The target is protein GrpE from Streptococcus urinalis.

Target sequence: MSKKENEKVTPEEVVEEMATEEKTEEVIQEETTERSELEMANERAEEFENKYLRAHAEMQNIQRRANEERQNLQKYRSQDLGKAILPSLDNLERALAVEGLTDDVKKGLEMTQESLIAALKAEGIEEIPADGEFDHNLHMAIQTMPADEDHPADSIAQVFQKGYKLHERILRPAMVVVYN

Starting minibinder sequence: DLRGKLELIRIQKKMAKQHVKNMKKQIKNSDLEGEEKKKMINSNLVIYYLMMFKLDLMKAHFLFLLKQSDDEDAEELLEEEEEIEKEEDDDDN

Structure prediction before any mutation:
């Protein structure tokens, strides 16, 4: 009946602290008070246990998020530096594309390029593949060419500037010419 | 300091670009045969691209150090560098 109050109270709180007779009422009142105090203590203990369990779960969630953030920071630690190096890699490729290089110079530049690419790959930075179908998530179409029987629409005709990714993140898209 | 080093790189890149433009004009206006003009222009382009490769790599290094610095001015310097790069791109049109 008294459970219609704001809090679910045990039925034993309805047991009456109600007797006003002298000695028998003191004994009954002590037993009723003692049972009410025990029930209230048990309810507080359960309340504290529930608060503890919720706090523990929240703490585990905080720790899990902190660990995930730390792992992401480590996974992508080379993002800014890797992105900043890409113009240098472009200039090296432009130098290699110049006609009339001696074999010794070309070989030296190619070895430098391979070493730089290997260092980037060791940090997880890889070239975006651009030898197939255009993918708007990986590539940027800067120009189009007419498609034909040998060059299907939406295929990549050439790469104007190489793109690079760090794991799942695009550091920059590949700039390509697309058949259309 | 990093500000001064980034400024020096910007000046050197601008000078290298102007130098290759001047050399192209001189070679095109010379009495050389067309094939000799092409060879001389290509030689200067290789030198230019290698210089730009070096300068951009140094820039990447200094930007990396700037981003890791505890200097409260670091954010301002990064924004200034982005504005300078936008001006350089506009000059290429």
């Amino acid at each position: 009946m008294s459970k219609k109050e704001n809090e679910k109270v045990t039925p034993e709180e309805v047991v009456e602290e109600m007797a006003t007779e002298e000695k028998t009422e003191e004994v009954i009142q002590e037993e009723t008070t003692e049972r009410s105090e025990l029930e209230m203590a048990n309810e507080r203990a359960e309340e504290f246990e529930n608060k503890y369990l919720r706090a523990h779960a929240e703490m585990q969630n905080i720790q899990r998020r902190a660990n995930e953030e730390r792992q992401n920071l480590q996974k992508y630690r080379s993002q800014d530096l890797g992105k900043a190096i890409l113009p240098s890699l472009d200039n090296l490729e432009r130098a290699l594309a110049v006609e009339g290089l001696t074999d010794d110079v070309k070989k030296g530049l190619e070895m430098t390029q391979e070493s730089l690419i290997a260092a980037l790959k060791a940090e997880g930075i890889e070239e975006i593949p651009a030898d197939g179908e255009f993918d708007h998530n990986l590539h940027m179409a800067i120009q189009t060419m007419p498609a034909d029987e040998d060059h299907p629409a939406d295929s990549i005709a050439q790469v104007f500037q190489k793109g690079y990714k760090l794991h799942e993140r695009i550091l920059r898209p590949a700039m390509v010419v697309v058949y259309n | 300091d990093l500000r001064g080093k980034l400024e020096l790189i910007r000046i050197q890149k601008k000078m290298a670009k102007q130098h290759v433009k001047n050399m192209k004009k001189q070679i095109k206006n010379s009495d050389l045969e067309g094939e000799e003009k092409k060879k001389m222009i290509n030689s200067n382009l290789v030198i230019y691209y290698l210089m730009m490769f070096k300068l951009d790599l140094m820039k990447a290094h200094f930007l990396f150090l700037l981003k890791q610095s505890d200097d409260e001015d670091a954010e301002e310097l990064l924004e200034e560098e982005e504005e300078i790069e936008k001006e350089e791109d506009d000059d290429d049109n």

Every structure and outcome here reflects a computed prediction of the interface, and none comes from a laboratory measurement.

With the edit Q26->E, predicted binding of the target remains comparable to that of the starting design. Position 26 lies in the binder's first helix, where neither the neutral amide nor the acid keeps a lasting contact with the target. Elsewhere, binder L50 loses its packing against target A95 at no evident cost. The starting design remains the incumbent.

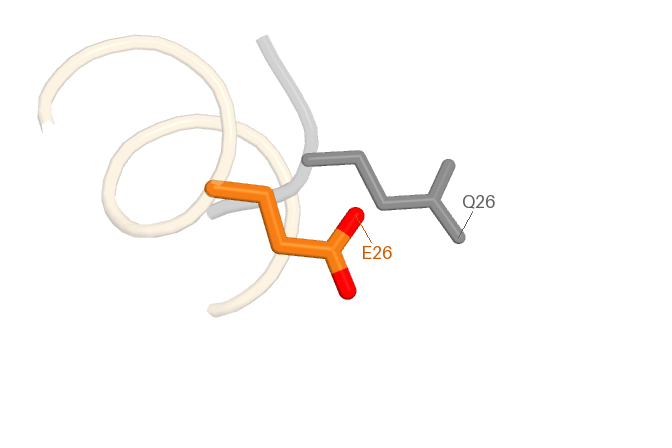
The Q26->E edit, with the old side chain in gray and the new one in orange; target residues, blue wherever they appear, are too distant to be drawn here. Dashes in these pictures mark polar contacts in a single prediction; a bond that most other predictions lack is treated as absent in the text.

For the N42->F/F64->L design, the predicted affinity declines sharply. Both positions lie in the binder's second helix. In the incumbent, N42 rests against target V98 and hydrogen-bonds to the backbone of target E99, while F64 meets target L81. The edited binder cannot be placed reliably on the target. A phenylalanine side chain cannot supply that hydrogen bond, and leucine offers less surface than an aromatic ring, so either edit could contribute. Neither is kept.

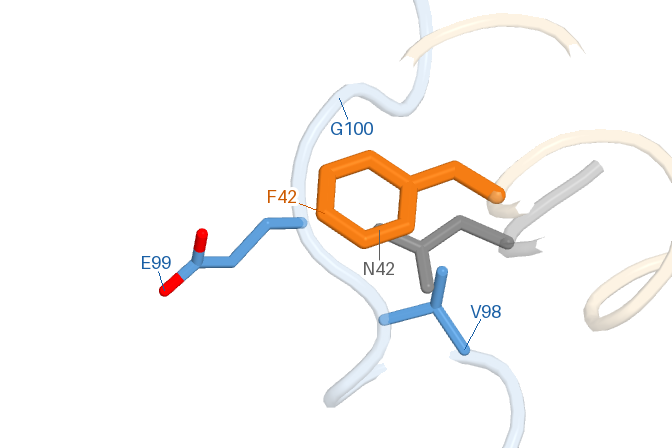
The N42->F edit beside target V98, E99 and G100.

M40->L/L78->Y yields a binder predicted to hold the target more tightly. Position 40, in the second helix, has no persistent target partner before or after. In the third helix, the new Y78 grazes target D80, which the leucine did not steadily reach. A longer side chain with a polar tip may suit this charged edge, although the contact is slight and the two edits cannot be credited separately. This design becomes the incumbent.

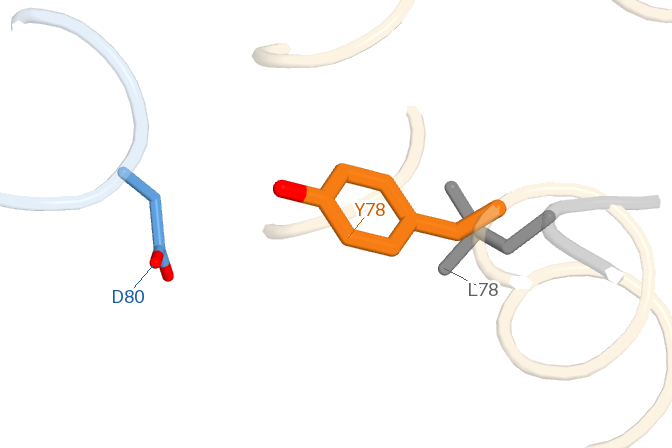
The L78->Y edit beside target D80.

All told, the K38->Q/Y49->Q design is expected to bind far more weakly. In the incumbent's second helix, K38 forms a salt bridge with target E99, and Y49 lies across target R94, A95 and V98. Glutamine has neither the charge of the first nor the broad ring of the second, which may explain why no dependable binding arrangement emerges. The incumbent stands.

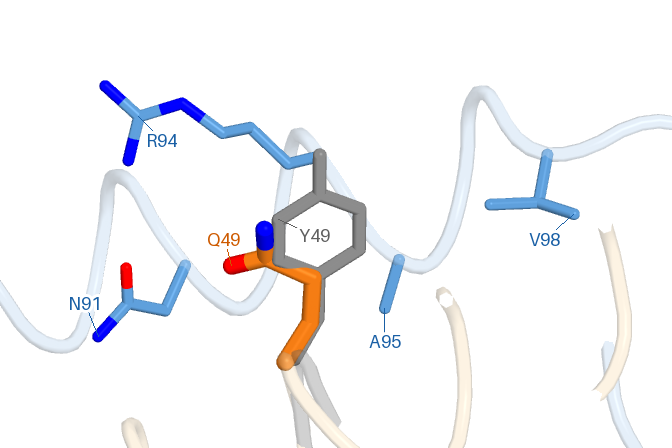
The Y49->Q edit among target N91, R94, A95 and V98.

The effect of N42->K/F64->M is a large reduction in modelled target engagement. Binder K42 lies against target V98 and E99 and forms a salt bridge with the latter, but the hydrogen bond to the target backbone disappears, as does the salt bridge from binder K38. Binder M64 reaches target D80 and L81. Meanwhile binder L45 gains contact with target V98, and binder A60 parts from target I85. The new ion pair apparently just replaces an existing one while other interactions are given up. Both edits are discarded.

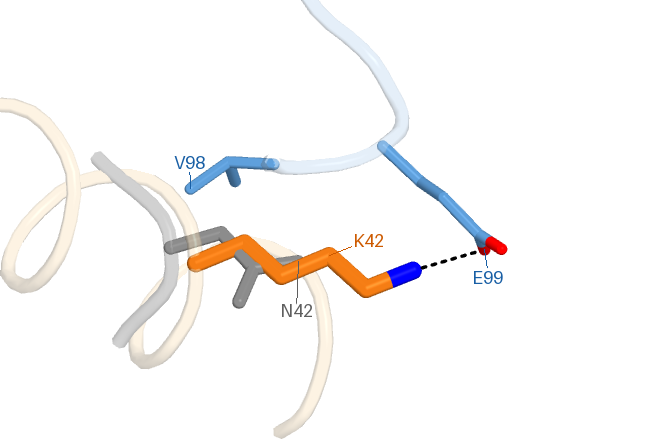
The N42->K edit beside target V98 and E99.

D56->Q/Y78->M lowers the binder's predicted affinity. In the second helix, Q56 still sits against target P87 and S88 but lacks the aspartate's hydrogen bond to target N91. Binder M78 gives up the tyrosine's light touch on target D80. Either loss might matter, and new packing between binder L57 and target I85 does not appear to compensate. The incumbent keeps D56 and Y78.

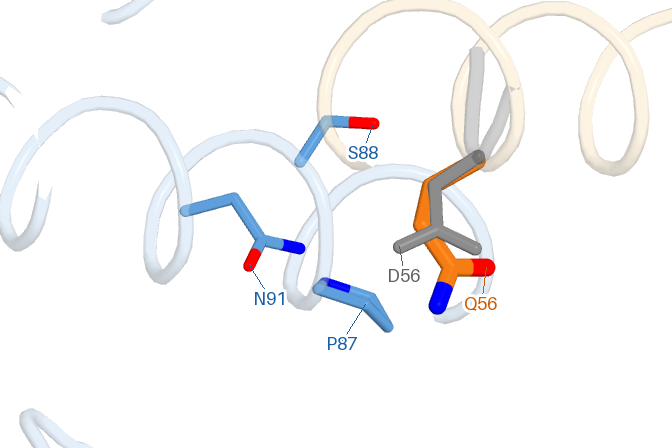
The D56->Q edit with target P87, S88 and N91.

After M23->F/I27->V, computed binding remains about the same. These edits enlarge one hydrophobic side chain and shorten another in the first helix, and neither position engages the target steadily in either form. Binder L45 settles against target V98 without a discernible benefit, and the incumbent is unchanged.

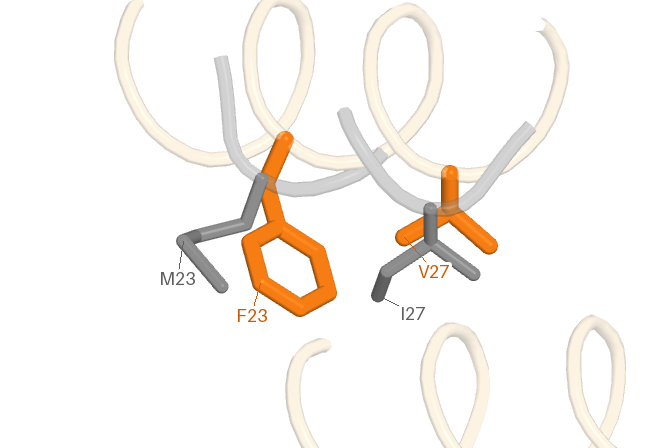
The M23->F/I27->V edits, with no target residue near enough to be drawn.

For F64->L alone, the predicted affinity declines. The leucine retains contact with target L81 and also reaches target D80, but binder A60 loses target I85, just as it did in the design carrying methionine at 64. The aromatic ring may therefore help seat this end of the helix. The decline is milder than with N42->F/F64->L, suggesting that N42->F added harm of its own, though the incumbent has changed in between. F64 stays.

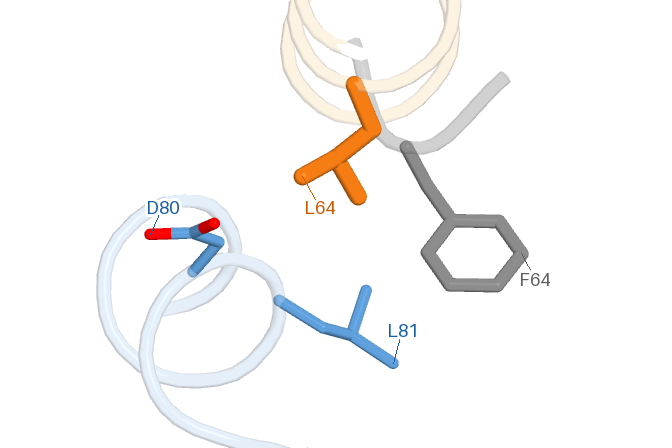
The F64->L edit beside target D80 and L81.

Y49->R/M52->P yields a much looser binder in the prediction, with no well-defined placement on the target. In the incumbent, Y49 covers target R94, A95 and V98, and M52, a turn along the same helix, leans on target N91. Arginine would bring positive charge toward target R94, while proline lacks the backbone amide hydrogen needed within a helix. Repulsion and helix distortion are both plausible causes, and neither edit is retained.

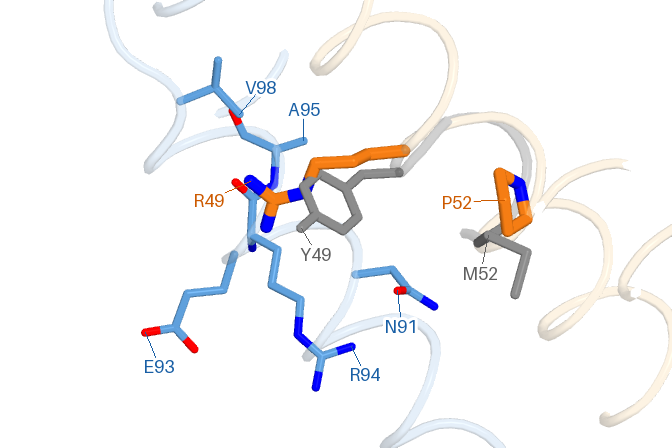
The Y49->R/M52->P edits, superimposed on the incumbent's pose, near target N91, R94, A95 and V98.

Taken together, Y49->D/K67->N gives a design expected to bind far more weakly. Aspartate puts a small charged group where the tyrosine ring covered target A95 and V98 and met target R94. Toward the far end of the second helix, asparagine cannot reproduce the salt bridge that K67 makes as it lies against target D80. No reliable complex is predicted, and the loss cannot be divided between the edits. The incumbent stands.

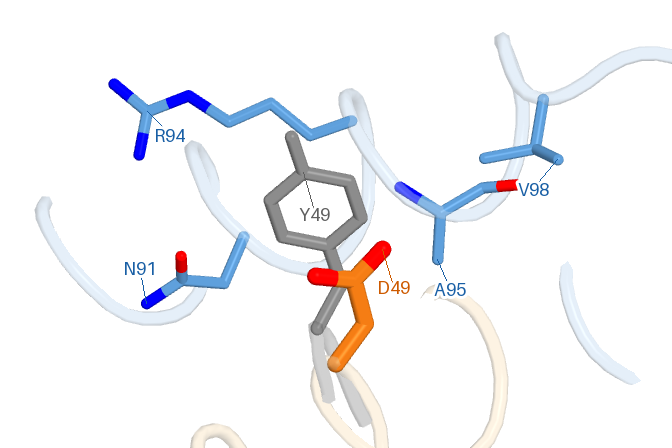
The Y49->D edit, superimposed on the incumbent's pose, near target N91, R94, A95 and V98.

With K59->R/E72->P, modelled target engagement improves. Neither position 59, in the binder's second helix, nor position 72, in the loop after it, holds a steady target contact before or after, so the contacts do not explain the gain. Proline can stiffen a loop, and an effect on the binder's own fold is one possibility. Both edits pass into the new incumbent, alongside L40 and Y78.

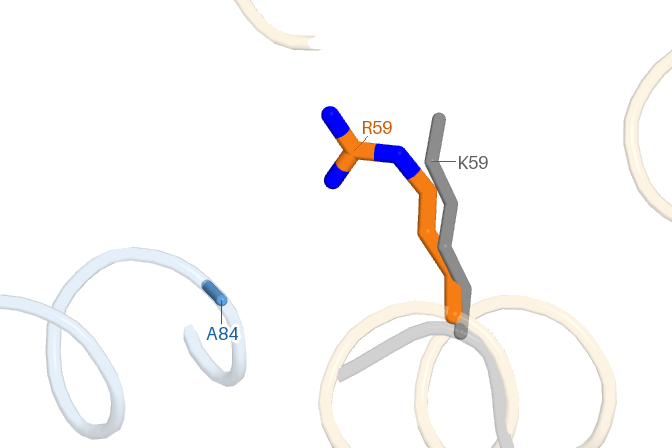
The K59->R edit near target A84.

R59->M/E85->D greatly weakens the binder's predicted hold on the target. Position 59 still has no lasting partner, and position 85, in the third helix, only brushes target P87 with either acid. Binder Y78 now presses against target D80 and A84, while binder K67 loses its packing against target D80. This hints at a rearranged edge of the interface, but hardly accounts for so large a decline. The incumbent keeps R59 and E85.

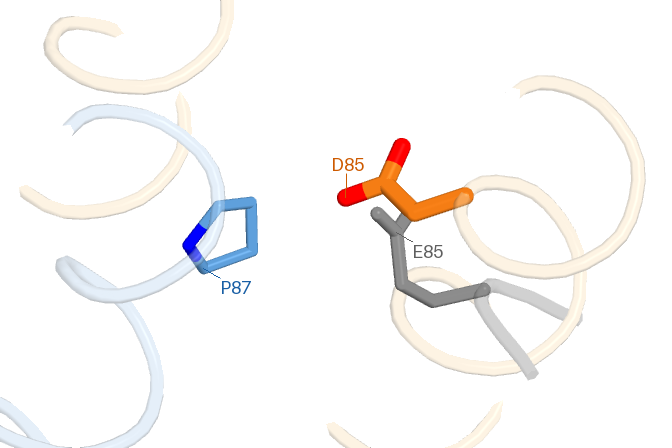
The E85->D edit beside target P87.

After D56->Y, predicted binding improves. The tyrosine lies against target P87 and S88, as the aspartate did, and forgoes the hydrogen bond to target N91. Because this edit stands alone, it shows that the bond is dispensable given a suitable replacement. Aromatic rings often stack well against proline, and tyrosine may also be easier than a carboxylate to withdraw from water. Y56 joins the incumbent.

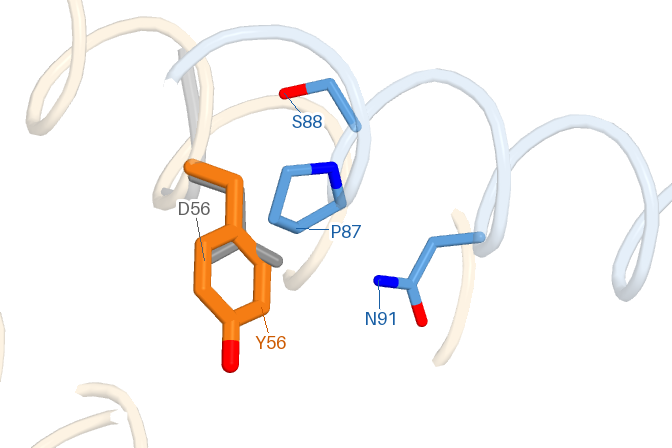
The D56->Y edit with target P87, S88 and N91.

Overall, the L45->F/L57->Y design is computed to bind far more weakly. In the incumbent's second helix, L45 skims target V98, while L57 rests on target S88 and makes a backbone hydrogen bond to it. After the edits the binder shifts, leaving F45 without a steady partner and Y57 in glancing contact with target A45, outside the original site. The larger rings may not fit the close approach of the helix, though either could be responsible. Both are dropped.

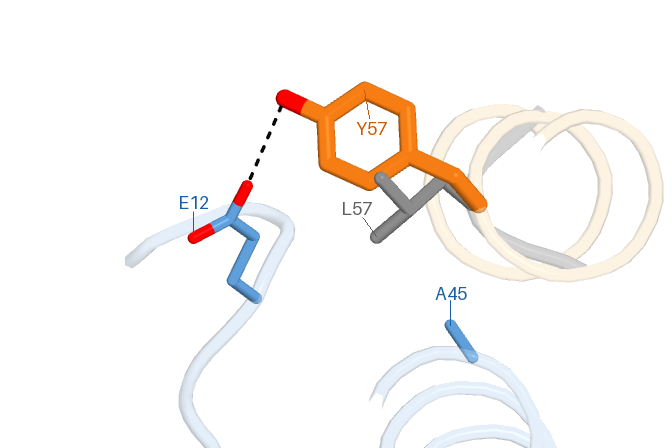
The L57->Y edit near target E12 and A45, with the incumbent superimposed on the new pose.

The effect of Y56->W is a steep fall in predicted target engagement. Whereas Y56 sits on target P87 and S88, the binder now adopts a different pose, with W56 against target A41, R44, A45 and F48. Aromatic character alone is evidently insufficient, and the larger indole may fit poorly where a single ring is accommodated. Y56 is retained.

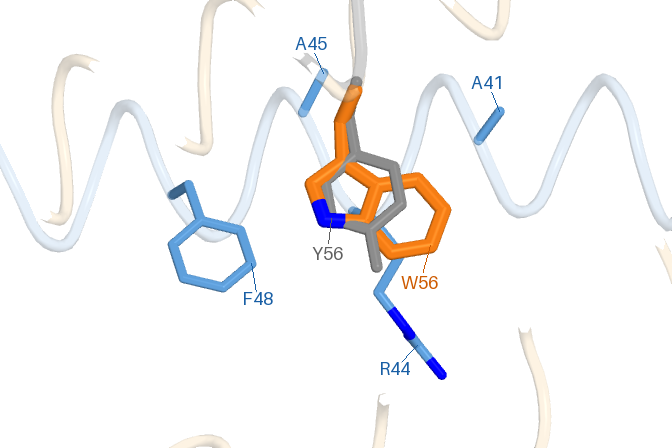
The Y56->W edit near target A41, R44, A45 and F48, with the incumbent superimposed on the new pose.

L50->M/Y56->R leaves the binder with a weaker predicted grip. In the second helix, M50 keeps contact with target L109 but exchanges target A95 for L92. Binder R56 retains target P87 and S88 and both contacts and hydrogen-bonds to target N91, yet its charge comes close to target R94. Binder F53 and E85 gain packing against target T112 and P87, respectively, while binder D89 approaches target D90. The pairing of like charges may outweigh the added contacts. Neither edit is adopted.

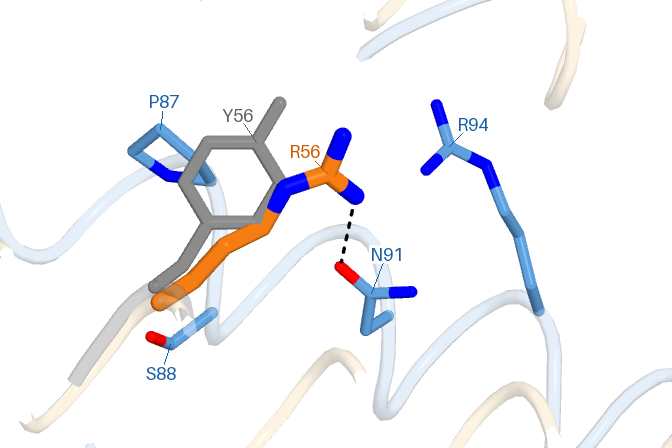
The Y56->R edit with target P87, S88, N91 and R94.

After V46->W, computed binding deteriorates severely. The incumbent's valine, in the second helix, nestles against V98 and L101 in a target loop. With tryptophan there, the binder finds no convincing position on the target. Both side chains are hydrophobic, so the likely difficulty is too much bulk in a confined space. V46 stays.

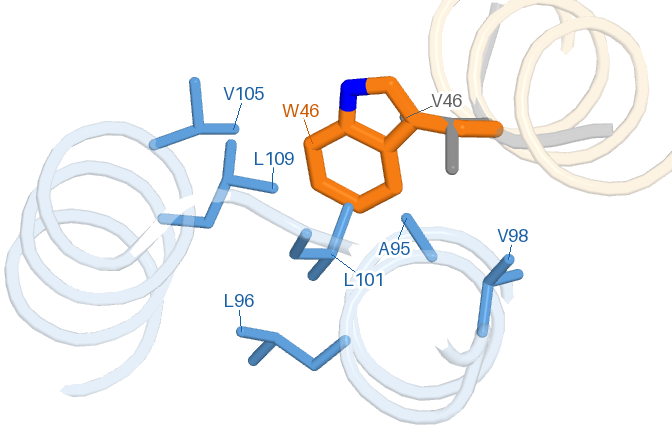
The V46->W edit, superimposed on the incumbent's pose, among target A95, L96, V98, L101, V105 and L109.

For the M52->S/L57->H design, the predicted affinity drops steeply, and the bound arrangement becomes uncertain. Serine is probably too short to replace the packing of M52 against target N91, while histidine sets a rigid, polar ring where L57 meets target S88. Both edits reduce nonpolar surface in the middle of the binding helix, a plausible cause that cannot be assigned to either alone. Neither is kept.

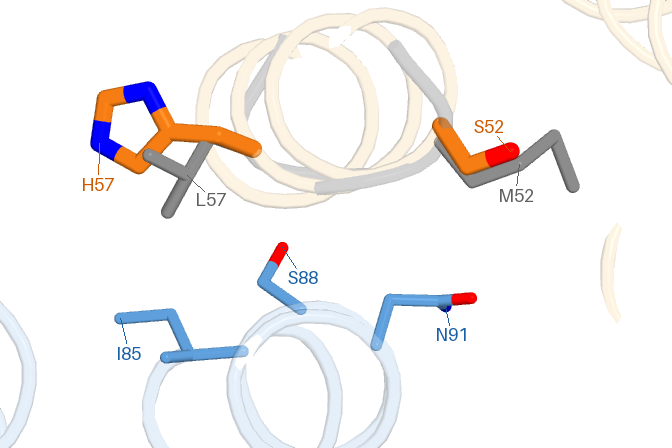
The M52->S/L57->H edits, superimposed on the incumbent's pose, near target I85, S88 and N91.

The best design overall carries M40->L/D56->Y/K59->R/E72->P/L78->Y. It is predicted to bind far better than the starting design, and its interface is modelled with confidence.

Final sequence: DLRGKLELIRIQKKMAKQHVKNMKKQIKNSDLEGEEKKKLINSNLVIYYLMMFKLYLMRAHFLFLLKQSDDPDAEELYEEEEEIEKEEDDDDN

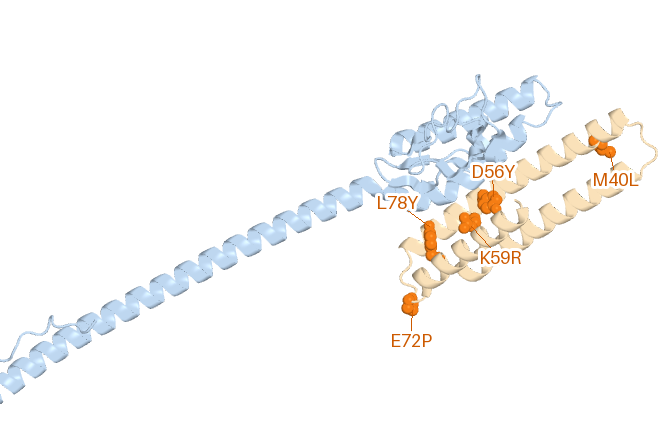
The whole final complex, with the target in pale blue, the binder in pale orange and the side chains that differ from the start as orange spheres.

Against this target, the predictions favor a helix with a largely nonpolar face and a lysine toward each end, binder K38 pairing with target E99 and binder K67 with target D80. At the target's loop, they favor a small amide at binder position 42, bonding to the backbone of target E99, and a compact hydrophobic residue at 46, against target V98 and L101. Single aromatic rings suit the binder at Y49, over target R94, A95 and V98, at Y56, over target P87 and S88, and at F64, against target L81. Binder L50, M52, F53, L57 and A60 complete the face, covering target A84, I85, S88, N91, L92, A95 and L109.

The evidence is most direct at binder positions 46, 56 and 64, where edits were made singly. The other preferences rest on paired edits or, for F53 and A60, on contacts alone. Away from the main face, the predictions favor binder L40 with Y78 and R59 with P72, for reasons the contacts leave largely open. They disfavor tryptophan at 46 or 56 and leucine in place of F64. Less directly, they argue against replacing Y49 with a charged or amide side chain, putting proline within the binding helix, making its center more polar, or bringing positive charge close to target R94.